The starting design is a 94-residue minibinder that rests mainly on two of its helices against the target, the type IV secretion protein Rhs from Fusobacterium.

Target sequence: MTFGEEIENEIKEFVSRTEDIYYFPDSNYGVEYLNNNFSFLGTKINLSKENNYINYNFKKNNFLDMIKFFEFKKIKEEILASNEIHYIGDGITNSELVFSGKDFLKVLKFLFENIPEHHYFFDENRRWCLLIATEGWIAYGEKSIKK

Starting design: PSPEEQIEEVARRLGAALGADADEVASHFRTGLENPIRGAKALSELVEDKLTAHPGRASWEQIEAIFQASDDARLRSFLDALEEVVEDFYRRRA

Structure prediction before any mutation:
Amino acid sequence: MTFGEEIENEIKEFVSRTEDIYYFPDSNYGVEYLNNNFSFLGTKINLSKENNYINYNFKKNNFLDMIKFFEFKKIKEEILASNEIHYIGDGITNSELVFSGKDFLKVLKFLFENIPEHHYFFDENRRWCLLIATEGWIAYGEKSIKK
Amino acid sequence: PSPEEQIEEVARRLGAALGADADEVASHFRTGLENPIRGAKALSELVEDKLTAHPGRASWEQIEAIFQASDDARLRSFLDALEEVVEDFYRRRA
Repeated sequence: MTFGEEIENEIKEFVSRTEDIYYFPDSNYGVEYLNNNFSFLGTKINLSKENNYINYNFKKNNFLDMIKFFEFKKIKEEILASNEIHYIGDGITNSELVFSGKDFLKVLKFLFENIPEHHYFFDENRRWCLLIATEGWIAYGEKSIKK
Repeated sequence: PSPEEQIEEVARRLGAALGADADEVASHFRTGLENPIRGAKALSELVEDKLTAHPGRASWEQIEAIFQASDDARLRSFLDALEEVVEDFYRRRA
């Protein structure tokens, strides 16, 4: 069993223990959506020119420091209002998770603690995108409607 | 050197270090120029497969040095994606 297969099994087990989190065995939708709708600087999404852009630094590998970002009123409100949040990673994972804002922190904790890659979250209908980088920073932005 | 020349050089050196086909490595870099996440995923999988098959063949320091020799920012950004794969590989397997 490869490391990638082990990671996917951990994700499947997590999903099996939770309600209303949907597992898709490939991430083509999320990968193509991000590539088609946002700019990249190297291998990472570049949200610096998007609306309501926020860059937040946290102590690497510190969940409690990281989740303080999600206490910001704007961020908390956007996530709680989201009915269809997508998750993909940029590393060895192949799957895509889909869930609503009520499950966001649960999914976030699982991924941060167990899945070693950069974590992308987005809501296409509300147009926001979020990257949590393993180096200890978060980027948030909202896709511009024009140009 | 041109970005394409740097891709070929990094791919050759990384392939030699990992025991991977240099043309395959280069193809993942080129994929990453058009679709960065897809390229990063493909390269991460390749590196993890080679480290699994030959765990002592290449060190993180060797891989890092190969990318740091390039002044192309896009090529150097793959180092960040690979760092997580390599660090977790050794933590979970060793």

On binder helix 3, Ile37 sits in a largely hydrophobic patch formed by target Val31, Leu34, Phe40, Ile88, Asp90 and Tyr120, with polar contacts around it. Binder helix 5 runs from the target loop at Gly42 to Lys44 toward target Phe3. All structures and binding effects described here are computed, and none was measured experimentally.

Trial 1, Arg92Gln + Arg93Gly, comes out behind the starting design in the prediction. Both helix 5 arginines pack against target Phe3, and they form salt bridges with target Glu10 and Glu6, respectively. Removing two positive charges from this acidic surface may be the cost, but the variant cannot be placed reliably.

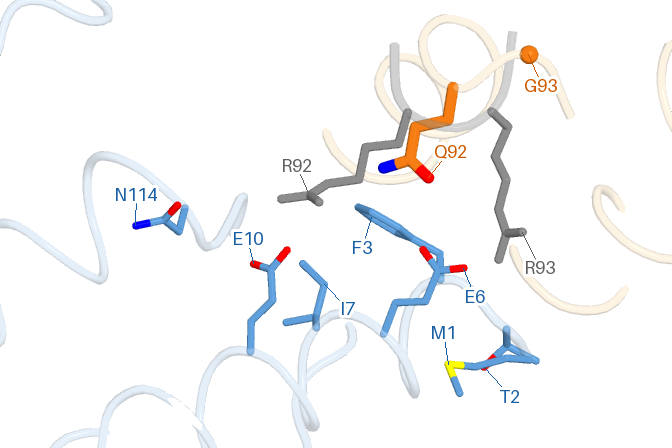
Arg92Gln + Arg93Gly near target Phe3, Glu6 and Glu10, with old side chains gray, new ones orange and target residues blue. Here and below, any dashes link polar atoms that lie close in one sampled model; the text goes by what most predictions agree on, which may be fewer bonds.

In trial 2, Pro36Trp + Arg93His underperforms badly in silico. Binder Pro36 lies against target Phe40 and Thr43, where tryptophan may be too bulky, and histidine is unlikely to keep the salt bridge to target Glu6. The new contacts are uncertain.

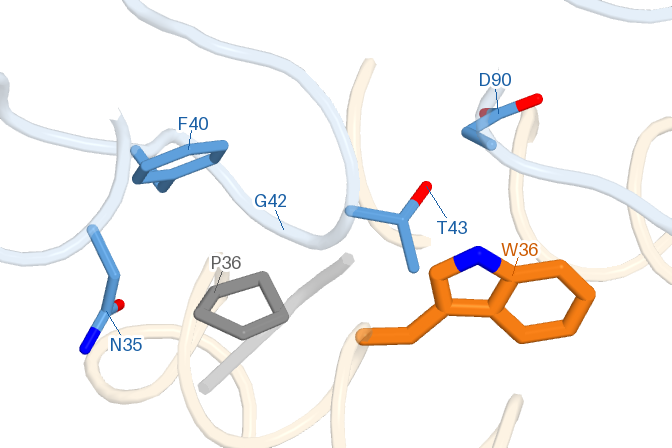
Pro36Trp, overlaid on the earlier pose, beside target Phe40 and Thr43.

Trial 3, Lys41Leu + Glu48Trp, is strongly disfavored by the calculation. Binder Lys41 hydrogen-bonds to the target backbone at Gly89 and Thr93, as binder Glu48 does at target Phe3. A leucine side chain cannot make such bonds and tryptophan may crowd its site, though no dependable pose confirms either explanation.

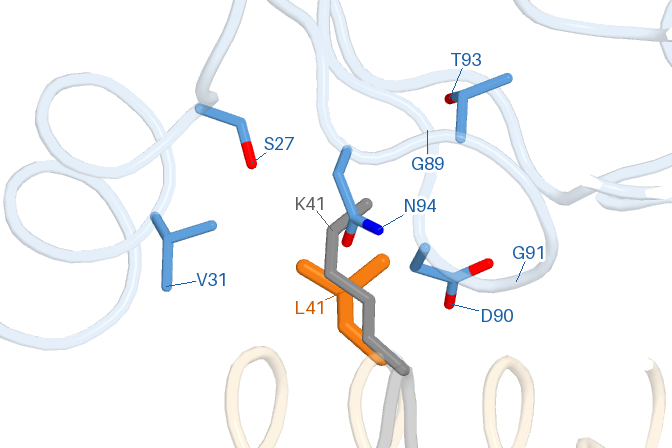
Lys41Leu beside target Gly89, Asp90 and Thr93.

Asp80Gln, in trial 4, is predicted to weaken binding. The helix 5 aspartate pairs with target Lys44 while lying near the like-charged target Glu135. Glutamine hardly reaches either, and binder Glu34 loses its backbone hydrogen bond to target Asn35. The salt bridge seems worth more than relief from the repulsion.

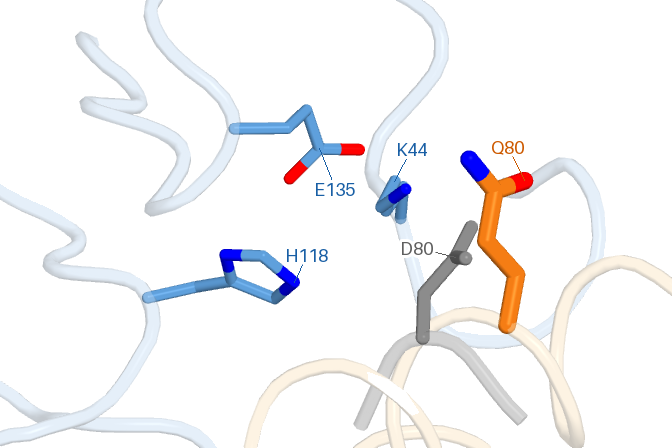
Asp80Gln with target Lys44, His118 and Glu135.

Trial 5 tests Pro36Ser + Ile37Gln, which comes out far behind in the prediction. Both original residues pack against target Phe40, with the isoleucine spanning the wider hydrophobic patch. Polar replacements probably suit that surface poorly, and no clear binding mode emerges.

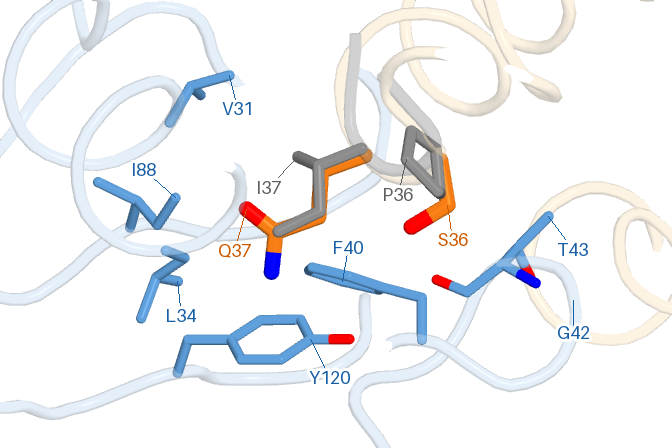
Pro36Ser + Ile37Gln, overlaid on the earlier pose, with target Val31, Leu34, Phe40 and Tyr120.

With Glu34Gln + Arg92His, trial 6 underperforms in silico. Binder Glu34 bonds to target Asn35 through its backbone, which glutamine could in principle preserve. Histidine, short and mostly neutral, may lose the arginine's links to target Glu10 and Asn114, but the modelled complex is too uncertain to tell.

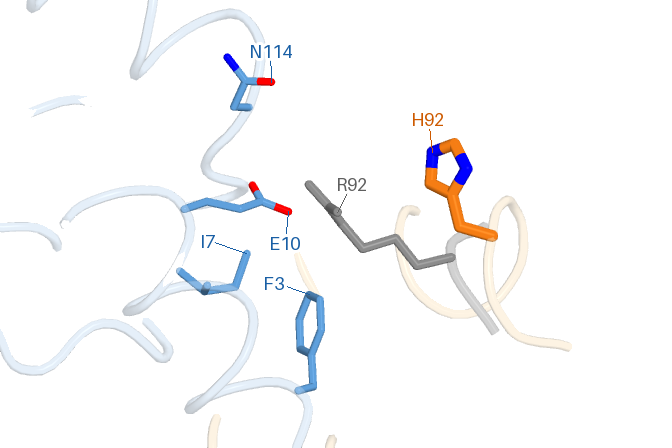
Arg92His near target Phe3, Glu10 and Asn114.

In trial 7, Pro36Tyr + Ile37Asn is predicted to weaken binding greatly. A large ring replaces the compact proline at target Phe40 and Thr43, and a small amide replaces the isoleucine. The variant has no trustworthy placement, but disrupted nonpolar packing would fit both this result and trial 5.

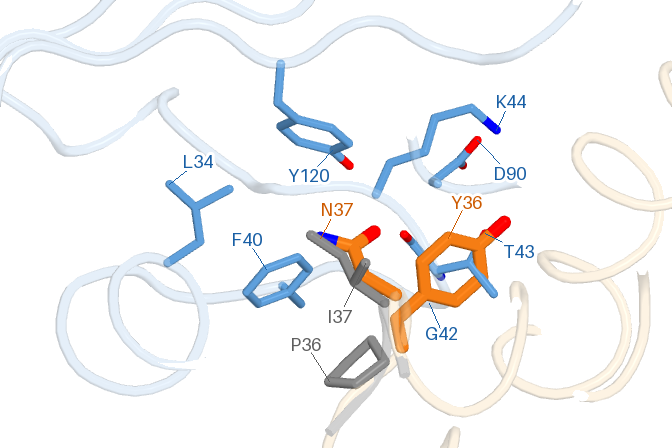
Pro36Tyr + Ile37Asn, overlaid on the earlier pose, with target Leu34, Phe40 and Thr43.

Trial 8, Arg38His + Ser77Leu, is heavily disfavored by the calculation. Binder Arg38 hydrogen-bonds to target Asn28 and pairs with target Glu32, while binder Ser77 nestles against target Gly42 and bonds to target Thr43. Histidine may lack the reach and charge, and leucine has no hydroxyl. Their actual contacts remain unresolved.

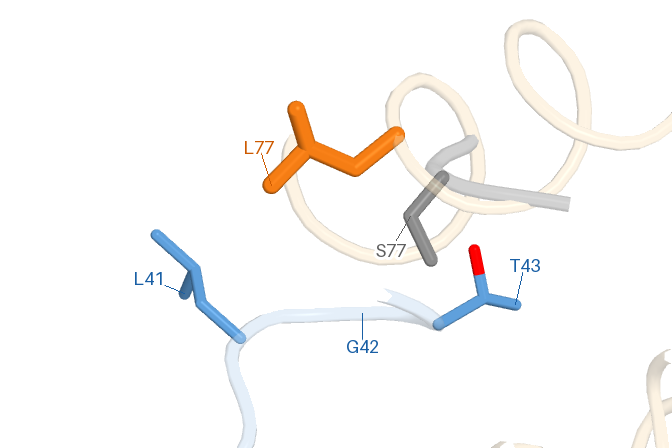
Ser77Leu beside target Leu41, Gly42 and Thr43.

Glu48Met + Arg92Leu, in trial 9, comes out level in the prediction. Methionine gives up the hydrogen bond to target Phe3 but packs against that residue and target Ile92. Leucine loses the arginine's contacts and only grazes target Asn114. Among other shifts, binder Glu87 pairs with target Lys60 and binder Phe89 meets target Phe3, so gains may offset losses. The starting design remains the best design so far.

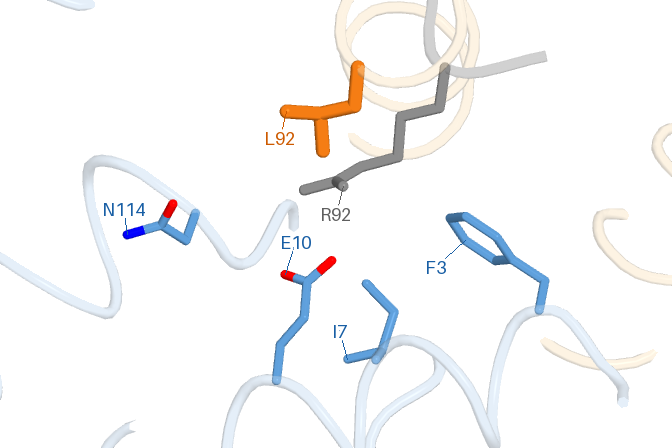
Arg92Leu near target Phe3, Glu10 and Asn114.

In trial 10, Ser44Asn + Ser77Arg underperforms by a wide margin in silico. The serines lie against target Gly91 and Gly42, respectively. Such close approaches to the backbone probably leave little room for larger side chains, although the variant's geometry is unreliable.

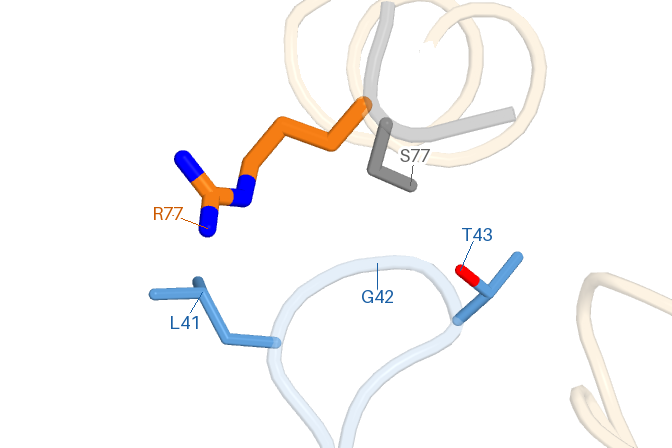
Ser77Arg beside target Leu41, Gly42 and Thr43.

Trial 11, Asp49Glu + Glu84Pro, comes out far ahead in the prediction. Binder position 49 has no stable target contact before or after. On helix 5, proline trades the glutamate's hydrogen bond to target Thr134 for packing across target Pro116, Glu117 and Thr134, and binder Asp80 gains a backbone hydrogen bond to target His118. The compact ring plausibly helps, but neither substitution is tested alone. Both are carried forward.

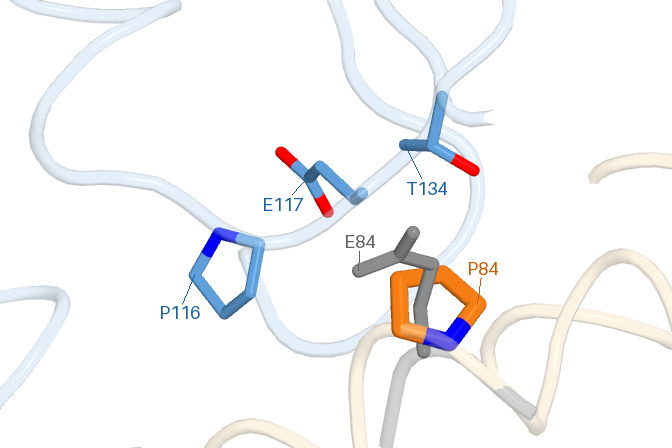
Glu84Pro with target Pro116, Glu117 and Thr134.

Trial 12 adds Arg74Phe + Ala81Val and outperforms the best design so far in silico. Phenylalanine rests on target Gly42, whereas arginine had no lasting contact, and valine packs against target Thr43 and Asp90, which alanine only brushed. The contacts just gained with target His118 and Glu117 are lost. Fuller nonpolar coverage of the target loops may explain the gain, and the pair is kept.

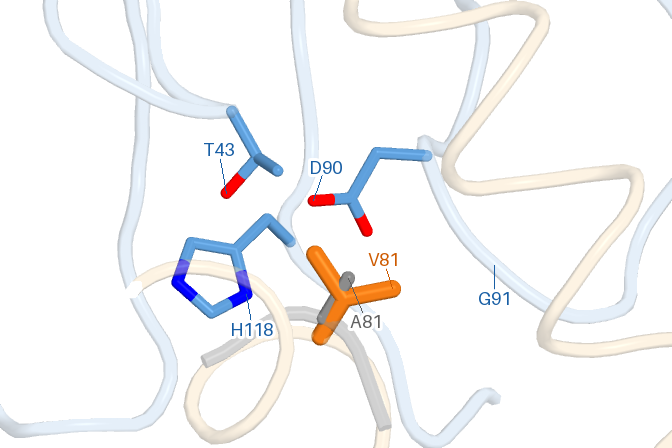
Ala81Val with target Thr43, Asp90 and His118.

Glu48Gly, in trial 13, is predicted to strengthen binding. Glutamate bonded to the backbone of target Phe3 and packed against target Phe3 and Ile92, both of which glycine scarcely contacts. However, binder Lys41 gains packing with target Val31 and Gly91, and binder Glu49 reaches target Thr2, while binder Val81 leaves target Asp90. Removing the side chain may let helix 3 settle closer. The substitution is retained.

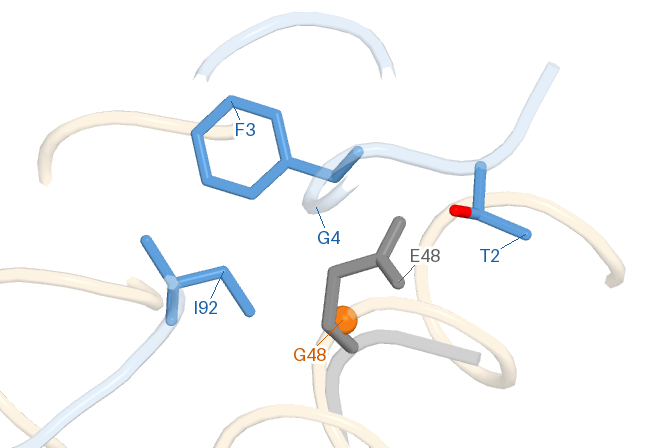
Glu48Gly near target Thr2, Phe3 and Ile92.

In trial 14, Lys41Gln + Thr52Gln is neither favored nor disfavored by the calculation. Binder Gln41 keeps the hydrogen bond to target Gly89 and exchanges the one to target Thr93 for one to target Ser27. Binder Gln52 bonds to target Met1 and Glu6 instead of Phe3. These polar exchanges appear to balance, and neither substitution is adopted.

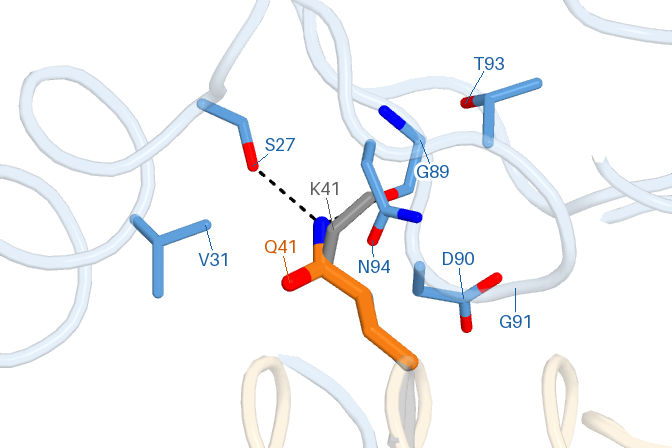
Lys41Gln with target Ser27, Gly89, Asp90 and Thr93.

Trial 15, Arg93Lys, leaves predicted binding about unchanged. Lysine loses the salt bridge to target Glu6 and finds no steady partner. That bridge may matter little because binder Arg92 also pairs with the same glutamate. The arginine stays.

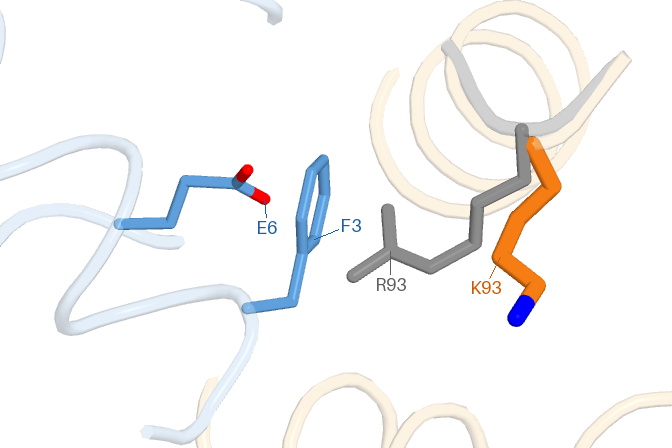
Arg93Lys near target Phe3 and Glu6.

The best design overall carries Glu48Gly + Asp49Glu + Arg74Phe + Ala81Val + Glu84Pro. It comes out far ahead of the start in the prediction, with a confidently modelled interface.

Final design: PSPEEQIEEVARRLGAALGADADEVASHFRTGLENPIRGAKALSELVGEKLTAHPGRASWEQIEAIFQASDDAFLRSFLDVLEPVVEDFYRRRA

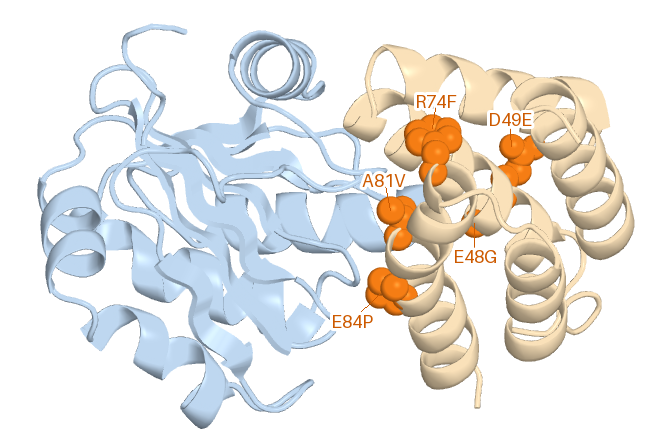
The final complex, with the target pale blue, the binder pale orange and side chains that differ from the start as orange spheres.

Against this target, the predictions favor compact nonpolar residues, Pro36 and Ile37, on the patch around target Phe40. Beside them, they favor binder Arg38 facing target Glu32 and a hydrogen-bond donor at position 41. Small serines at binder positions 44 and 77 appear to suit the target's loop glycines, and glycine is preferred to glutamate at 48. Along helix 5, the calculations favor Asp80 opposite target Lys44, with nonpolar packing from binder Phe74, Val81 and Pro84. Binder Arg92 complements the acidic surface near target Phe3, although leucine is tolerated there alongside Met48, and the salt bridge from position 93 seems dispensable.

Most of these preferences are inferred from paired substitutions. With that caveat, the predictions argue against polar residues at binder position 37, bulky ones at 36, 44 or 77, neutralizing Asp80, and removing the positive charges at 92 and 93 together.